Side-chain replacements in a minibinder against a Rhizobium thioredoxin

The target was a thiol-disulfide isomerase/thioredoxin from Rhizobium: MVDLKIGDPAPSIIDVGWVRGRPLETFQPGNVYILAFLTATRGGCAEIMPHLVQLQEKYRTDGLEVIGIVIKRPTTAAAARVYVNAWLNQTCPNLNFRVGVDFTGQIHSLWMDPIHSVVPYSFVLDRGGKVASVHPIDLDDVVWKALDEG

The starting design was a 94-residue minibinder: MSEIDKKLRKYMKKEFDDMVKEVNKKLLPLIKSEGLEDLFAKYFKEFEKLFDKAFKRFEKENGATGLDKVADIIFEDLFLILAEKVDKKYEKLN

Computed backbone of the complex, before any changes:
């Protein structure tokens, strides 16, 4: 059972199927990351997306990189990309951050227990690639502190 | 799952074959001329229109409200079935 804690090194995001933004396979030293697990349901995650856009815009030049990872039930990669792109266009037309799809559930399982997880769910990584926060109540405060400490 | 949720799923499963026939009538002729992602984007848009029509009809006929989250789950399930079928046919023909 995965139980990521503050201070742990961030698990892998290798093999994410990127649909928006430049691909990223390794977290870069010096950047703070928000990694958010999302579902692409037509009513899900709609409230968190504008908040993530705002944070990415506010801190773009300070080293913040927002990453959305969409959890999908098994299907072909092409169908998943179509579904997620349509969902993003409808839900977040001003999207300004990377979004990828976890086609197999393998990425999701490295970060949290998929059976007992609630989505949307976020992690903040510090500039050293370590977990700074797990699903924080005050995302703005955690992000600001992580950026300031580096 | 509530009884109305189960009724909605059965209803949409019955409507699925007709929705697929209607979408395929319009879009299947494009299978050899469109790239797969462009084809799927068109399938998503057209299937969503038909799904939403059937869903609104269900709500009206049953006096039901508050089913949007369940409908979203059903939409995803049915679209993924359609997408898999289209993907296999695309692969055979291209």
């Amino acid at each position: 059972m995965v139980d990521l804690k503050i201070g742990d090194p961030a698990p892998s995001i290798i093999d994410v199927g990127w649909v928006r933004g430049r691909p990223l396979e390794t977290f870069q030293p010096g950047n703070v990351y928000i990694l958010a697990f999302l579902t692409a349901t037509r009513g899900g995650c709609a409230e968190i997306m504008p908040h993530l856009v705002q944070l990415q815009e506010k801190y773009r030049t300070d080293g913040l990189e927002v990453i959305g990872i969409v959890i999908k039930r098994p299907t072909t990669a092409a169908a998943a990309r179509v579904y997620v792109n349509a969902w993003l266009n409808q839900t977040c037309p001003n999207l300004n951050f990377r979004v990828g799809v976890d086609f197999t559930g393998q990425i999701h399982s490295l970060w949290m227990d998929p059976i007992h997880s609630v989505v949307p769910y976020s992690f903040v990584l510090d500039r050293g690639g370590k977990v700074a926060s797990v699903h924080p109540i005050d995302l703005d405060d955690v992000v600001w502190k992580a950026l300031d400490e580096g | 799952m509530s009884e109305i949720d189960k009724k909605l799923r059965k209803y949409m499963k019955k409507e699925f074959d007709d929705m697929v026939k209607e979408v395929n009538k319009k879009l299947l002729p494009l299978i050899k001329s469109e790239g797969l992602e462009d084809l799927f984007a068109k399938y998503f848009k057209e299937f969503e229109k038909l799904f939403d029509k059937a869903f609104k009809r269900f709500e009206k006929e049953n006096g039901a409200t508050g089913l949007d989250k369940v409908a979203d789950i059903i939409f995803e399930d049915l679209f993924l079935i359609l997408a898999e079928k289209v993907d296999k046919k695309y692969e055979k023909l291209n």

The site on the target combined a helical surface (Ala79, Val82, Tyr83, Ala86, Trp87, Asn89 and Gln90) with loop residues (Thr41, Arg42, Gly43, Lys72 and Arg73). The binder faced it with its second and third helices. All structures and effects on binding described here were computed, not measured. Each design was made from the best one so far, the incumbent, and compared with it.

Design 1 put tryptophan in place of Phe51, a second-helix residue that grazed target Arg42. Modeling suggested that the binder lost affinity. No reliable pose emerged, so crowding by the larger ring was only a possible cause.

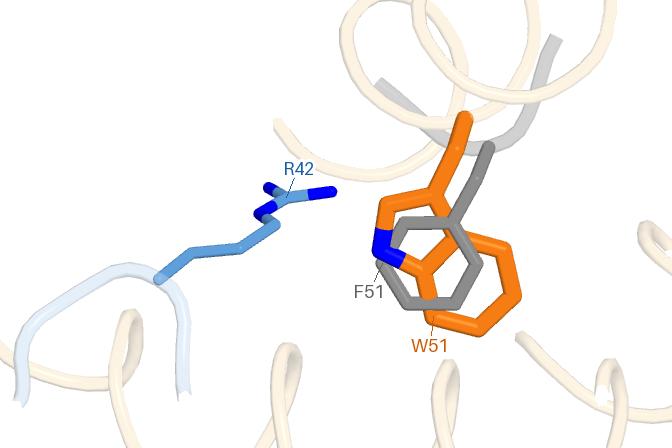
Tryptophan (orange) in place of binder Phe51 (gray), overlaid on the earlier pose beside target Arg42 (blue). Each close-up shows one of several predicted models, with close polar atoms joined by dashes; some don't hold up in repeat predictions, and the text doesn't count them.

Design 2 had leucine in place of Ala83, on the binder's third helix, in faint contact with target Ala79. The predicted effect on binding was unfavorable. The binder could not be placed with confidence, and the light contact may have left little room to fill.

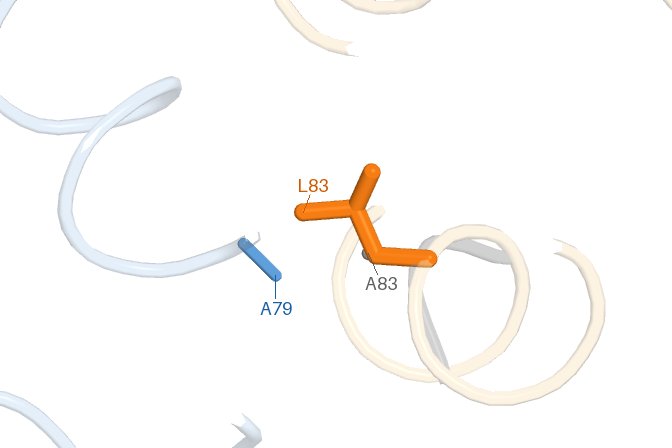
Leucine in place of binder Ala83, overlaid on the earlier pose, with target Ala79.

Design 3 carried phenylalanine in place of Leu36, which rested against target Ala78 from the second helix. The computed interface was likely worse than the incumbent's. Its geometry was uncertain, but a rigid ring perhaps fitted less easily than leucine.

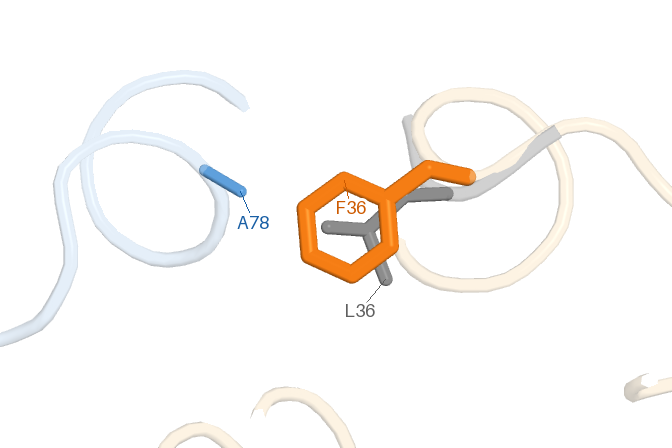
Phenylalanine in place of binder Leu36, overlaid on the earlier pose, with target Ala78.

Design 4 put isoleucine in place of Phe44, a second-helix residue lying against target Tyr83 and Ala86. The binder was predicted to lose affinity. No dependable pose resulted; the shorter, branched side chain probably could not cover the same surface.

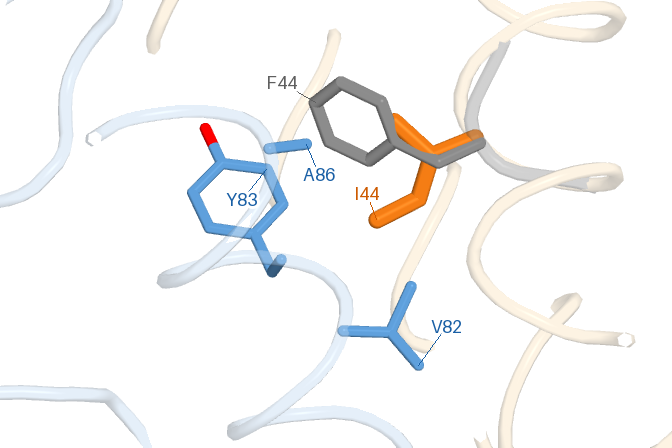
Isoleucine in place of binder Phe44, overlaid on the earlier pose, with target Val82, Tyr83 and Ala86.

Design 5 had glutamine in place of Phe75, whose ring reached from the third helix to target Arg42 and Tyr83. The modeled effect was unfavorable. The arrangement was left unresolved, though a flexible amide would be a poor substitute for a ring that can pack against both arginine and tyrosine.

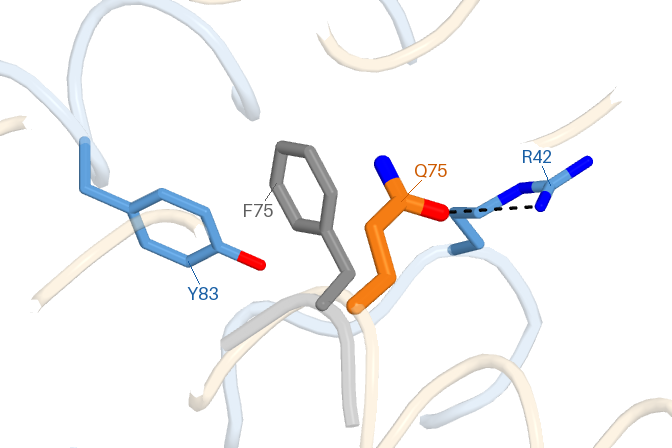
Glutamine in place of binder Phe75, with target Arg42 and Tyr83.

Design 6 carried lysine in place of Asp52, a second-helix residue that formed a salt bridge with target Arg42. The predicted interface was worse than the incumbent's. No trustworthy pose was found, but reversing the charge presumably turned attraction into repulsion.

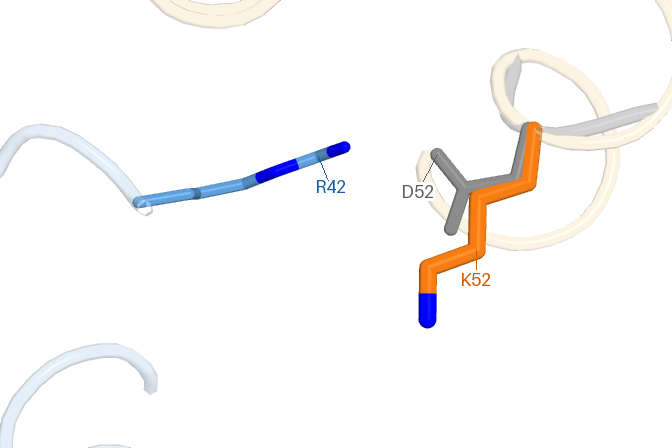
Lysine in place of binder Asp52, overlaid on the earlier pose, with target Arg42.

Design 7 put isoleucine in place of Leu80, which leaned on target Thr75 from the third helix. Modeling suggested a gain in affinity, and this design displaced the starting one as incumbent. Ile80 packed against target Ala79 and Tyr83, while binder Phe51 settled against target Arg42 and binder Ile73 against target Arg73. The benefit may have come from how the whole binder sat, more than from isoleucine itself.

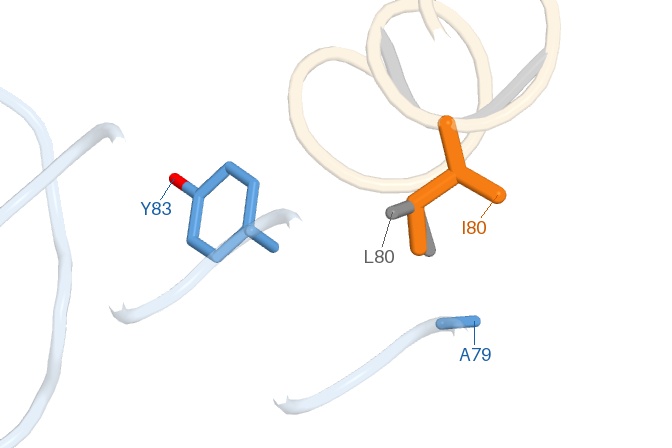
Isoleucine in place of binder Leu80, with target Ala79 and Tyr83 and the old binder overlaid on the new pose.

Design 8 had tyrosine in place of Phe40, a second-helix residue in contact with target Val82. The expected effect on binding was unfavorable. Without a reliable pose, the cost of the added hydroxyl went unexplained.

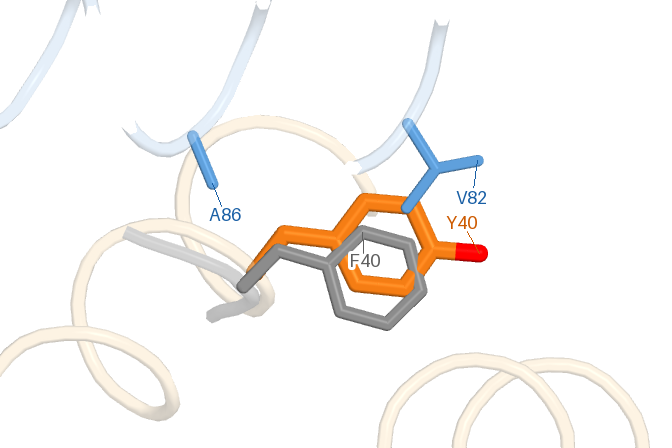
Tyrosine in place of binder Phe40, with target Val82 and Ala86.

Design 9 carried glutamate in place of binder Phe75, which still lay against target Arg42 and Tyr83. The computed interface was far worse than the incumbent's. The binder found no convincing position, suggesting that a charge complementary to arginine could not make up for the ring.

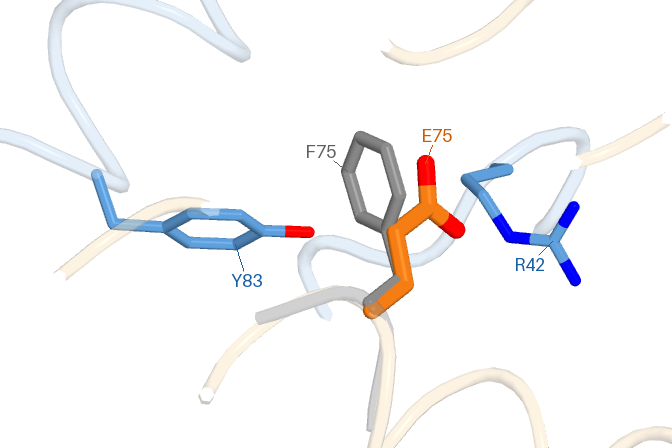
Glutamate in place of binder Phe75, overlaid on the earlier pose, with target Arg42 and Tyr83.

Design 10 put methionine in place of Ala41, a second-helix residue that brushed target Ala86, Asn89 and Gln90. Modeling suggested a large loss of affinity. The pose was uncertain, but a long side chain here may have wedged the facing helices apart.

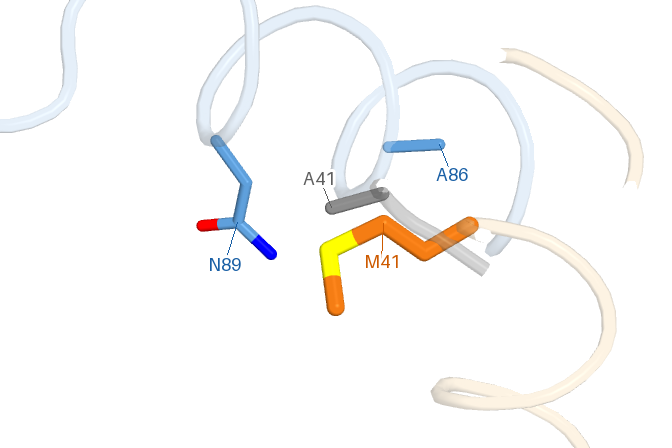
Methionine in place of binder Ala41, with target Ala86 and Asn89.

Design 11 had glutamate in place of Ile73, on the binder's third helix, where it touched target Arg73. The predicted effect was favorable, and the replacement was carried forward. Glu73 kept that packing and added a backbone hydrogen bond to the arginine. An acid plausibly suited this positively charged loop, although it showed no salt bridge.

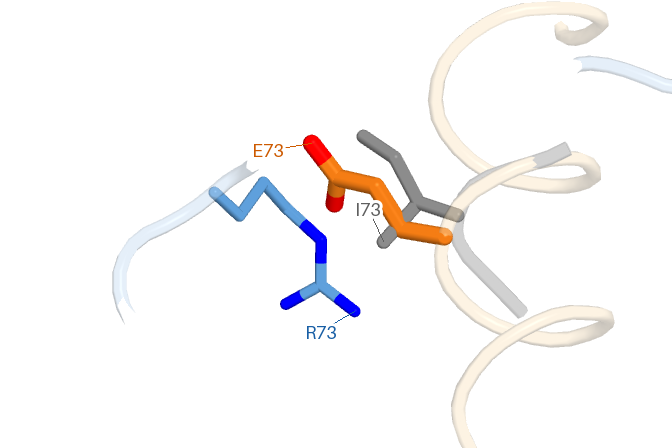
Glutamate in place of binder Ile73, with target Arg73.

Design 12 again carried glutamate in place of binder Phe75, which packed against target Arg42 and Tyr83 in the new incumbent too. The modeled interface was worse than the incumbent's. Glu75 formed a salt bridge with target Arg42, but the binder shifted. Its Leu36 met target Val82 and its Glu37 met target Asn85 and Ala86, while its Ala41 left target Asn89 and its Phe44 left target Tyr83 and Ala86. The new contacts apparently did not repay the lost aromatic packing.

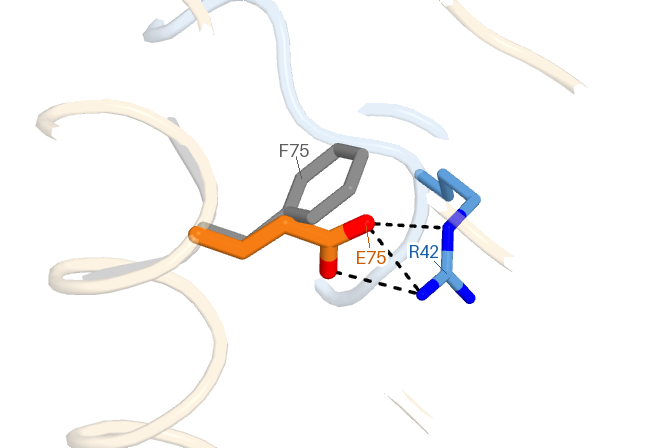
Glutamate in place of binder Phe75, with target Arg42 and the old binder overlaid on the new pose.

Design 13 put glycine in place of Ala71, a third-helix residue just within reach of target Arg42. Modeling suggested that the binder roughly retained its affinity, and the incumbent stayed. Glycine made the same marginal contact, so the methyl group probably contributed little.

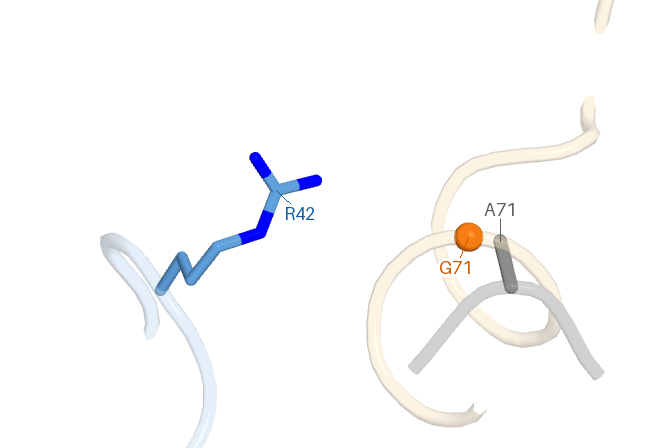
Glycine in place of binder Ala71, with target Arg42.

Design 14 had valine in place of Phe79, which covered target Tyr83 and Ala86 from the third helix. The computed effect was unfavorable. Valine made no lasting contact, and the pose moved. Binder Leu36 and Phe40 gained packing against target Val82, and binder Glu37 hydrogen-bonded to target Asn85. However, binder Ala41 parted from target Asn89 and Gln90, and binder Lys45 also left that glutamine. Valine seemed too short to hold the original arrangement.

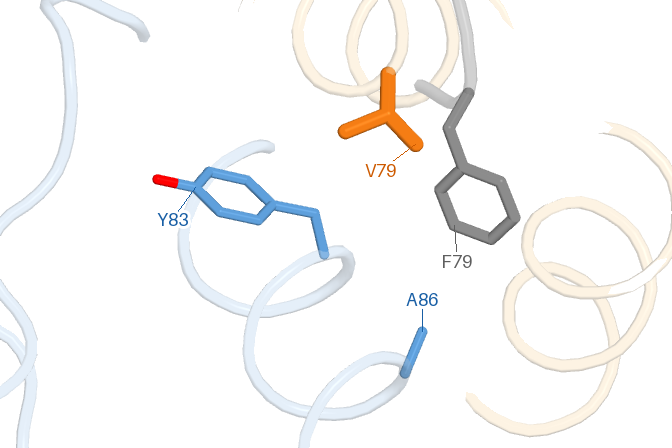
Valine in place of binder Phe79, with target Tyr83 and Ala86.

Design 15 carried lysine in place of binder Phe44, by then nestled among target Tyr83, Ala86, Trp87 and Gln90. The predicted interface was much worse than the incumbent's. No credible pose remained, probably because the replacement both removed the ring and brought a charge into a largely nonpolar patch.

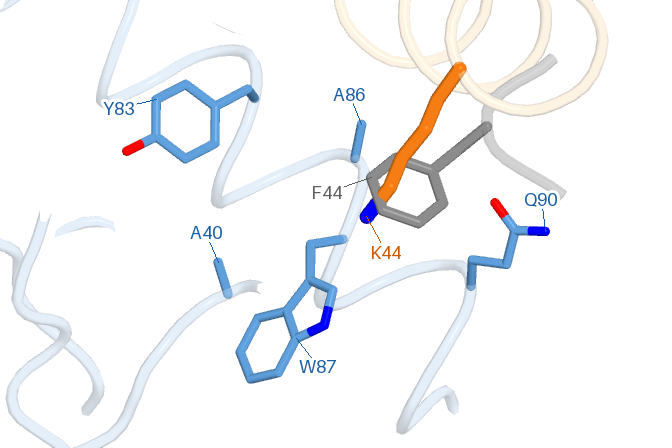
Lysine in place of binder Phe44, with target Ala40, Tyr83, Ala86, Trp87 and Gln90.

Design 16 put glutamine in place of Glu48, a second-helix residue that packed against target Arg42 but no longer made its original salt bridge. The binder was predicted to gain affinity, and this design became the incumbent. Gln48 kept the packing and hydrogen-bonded to the arginine's backbone, while binder Asp68 gained a salt bridge with its side chain. Unlike a carboxylate, an amide can donate a hydrogen bond, which may have been more useful than another acid here.

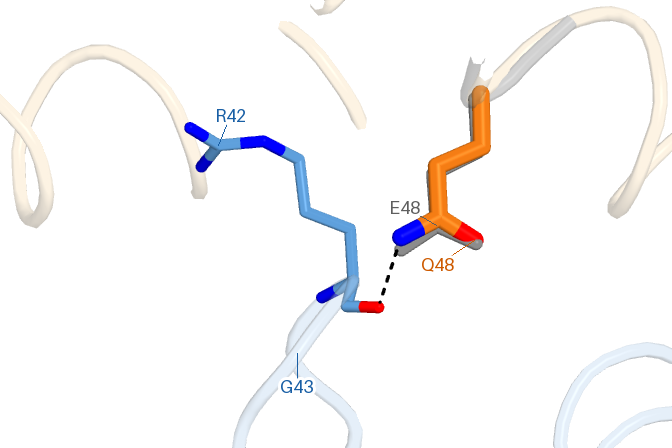
Glutamine in place of binder Glu48, with target Arg42 and Gly43.

Design 17 combined serine in place of Gly35, tyrosine in place of Phe40 and leucine in place of Ile80. In the binder, loop residue Gly35 had no persistent target contact, Phe40 only skimmed target Val82 and Ala86, and Ile80 lay against target Ala79 and Tyr83. The predicted joint effect was favorable, and all three were kept. Ser35 still made no stable contact, Tyr40 packed against target Val82, and Leu80 reached target Ala79, Val82 and Tyr83. Binder Asp72 also regained a hydrogen bond to the backbone of target Arg42. No single replacement could be credited, and the contrast with designs 7 and 8 suggested that preferences at binder positions 40 and 80 depended on context.

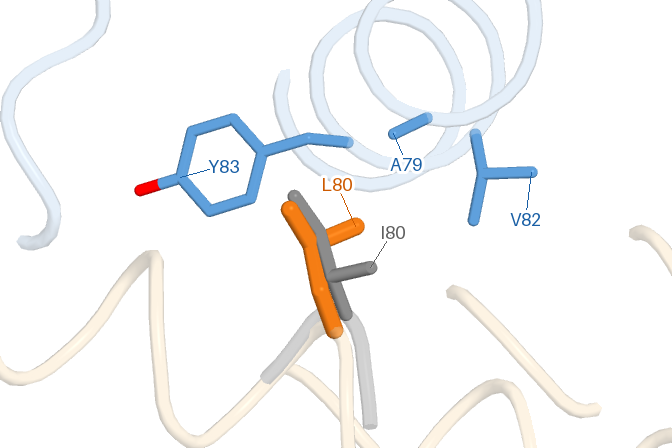
Leucine in place of binder Ile80, with target Ala79, Val82 and Tyr83.

Design 17 was the best overall, with a confidently modeled interface and far better predicted binding than the start. It differed from the start by Ser35, Tyr40, Gln48 and Glu73, giving this sequence: MSEIDKKLRKYMKKEFDDMVKEVNKKLLPLIKSESLEDLYAKYFKEFQKLFDKAFKRFEKENGATGLDKVADEIFEDLFLILAEKVDKKYEKLN

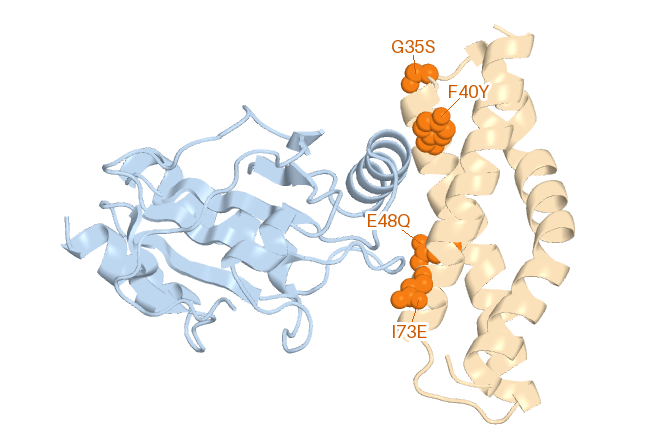
The final complex, with the target pale blue, the binder pale orange and side chains that differ from the start as orange spheres.

Against this target, the predictions favored an aromatic core of binder Phe44, Phe75 and Phe79 around target Tyr83, with Tyr40 and Leu80 together covering target Val82. For the target's basic loops, they favored acids and hydrogen-bonding partners. Binder Asp52, Asp68 and Asp72 paired with target Arg42, while Phe51 packed against it and neutral Gln48 engaged its backbone. Binder Glu76 bridged to target Lys72 and Arg73, and binder Glu73 and Asp77 joined it at the latter.

The predictions disfavored trading the core rings for the smaller aliphatic, polar or charged side chains tried, even when a salt bridge resulted, and they disfavored a positive charge at binder position 52. They also argued against extra bulk at binder positions 36, 51 and 83, and above all at 41, where a small alanine faced the target helix.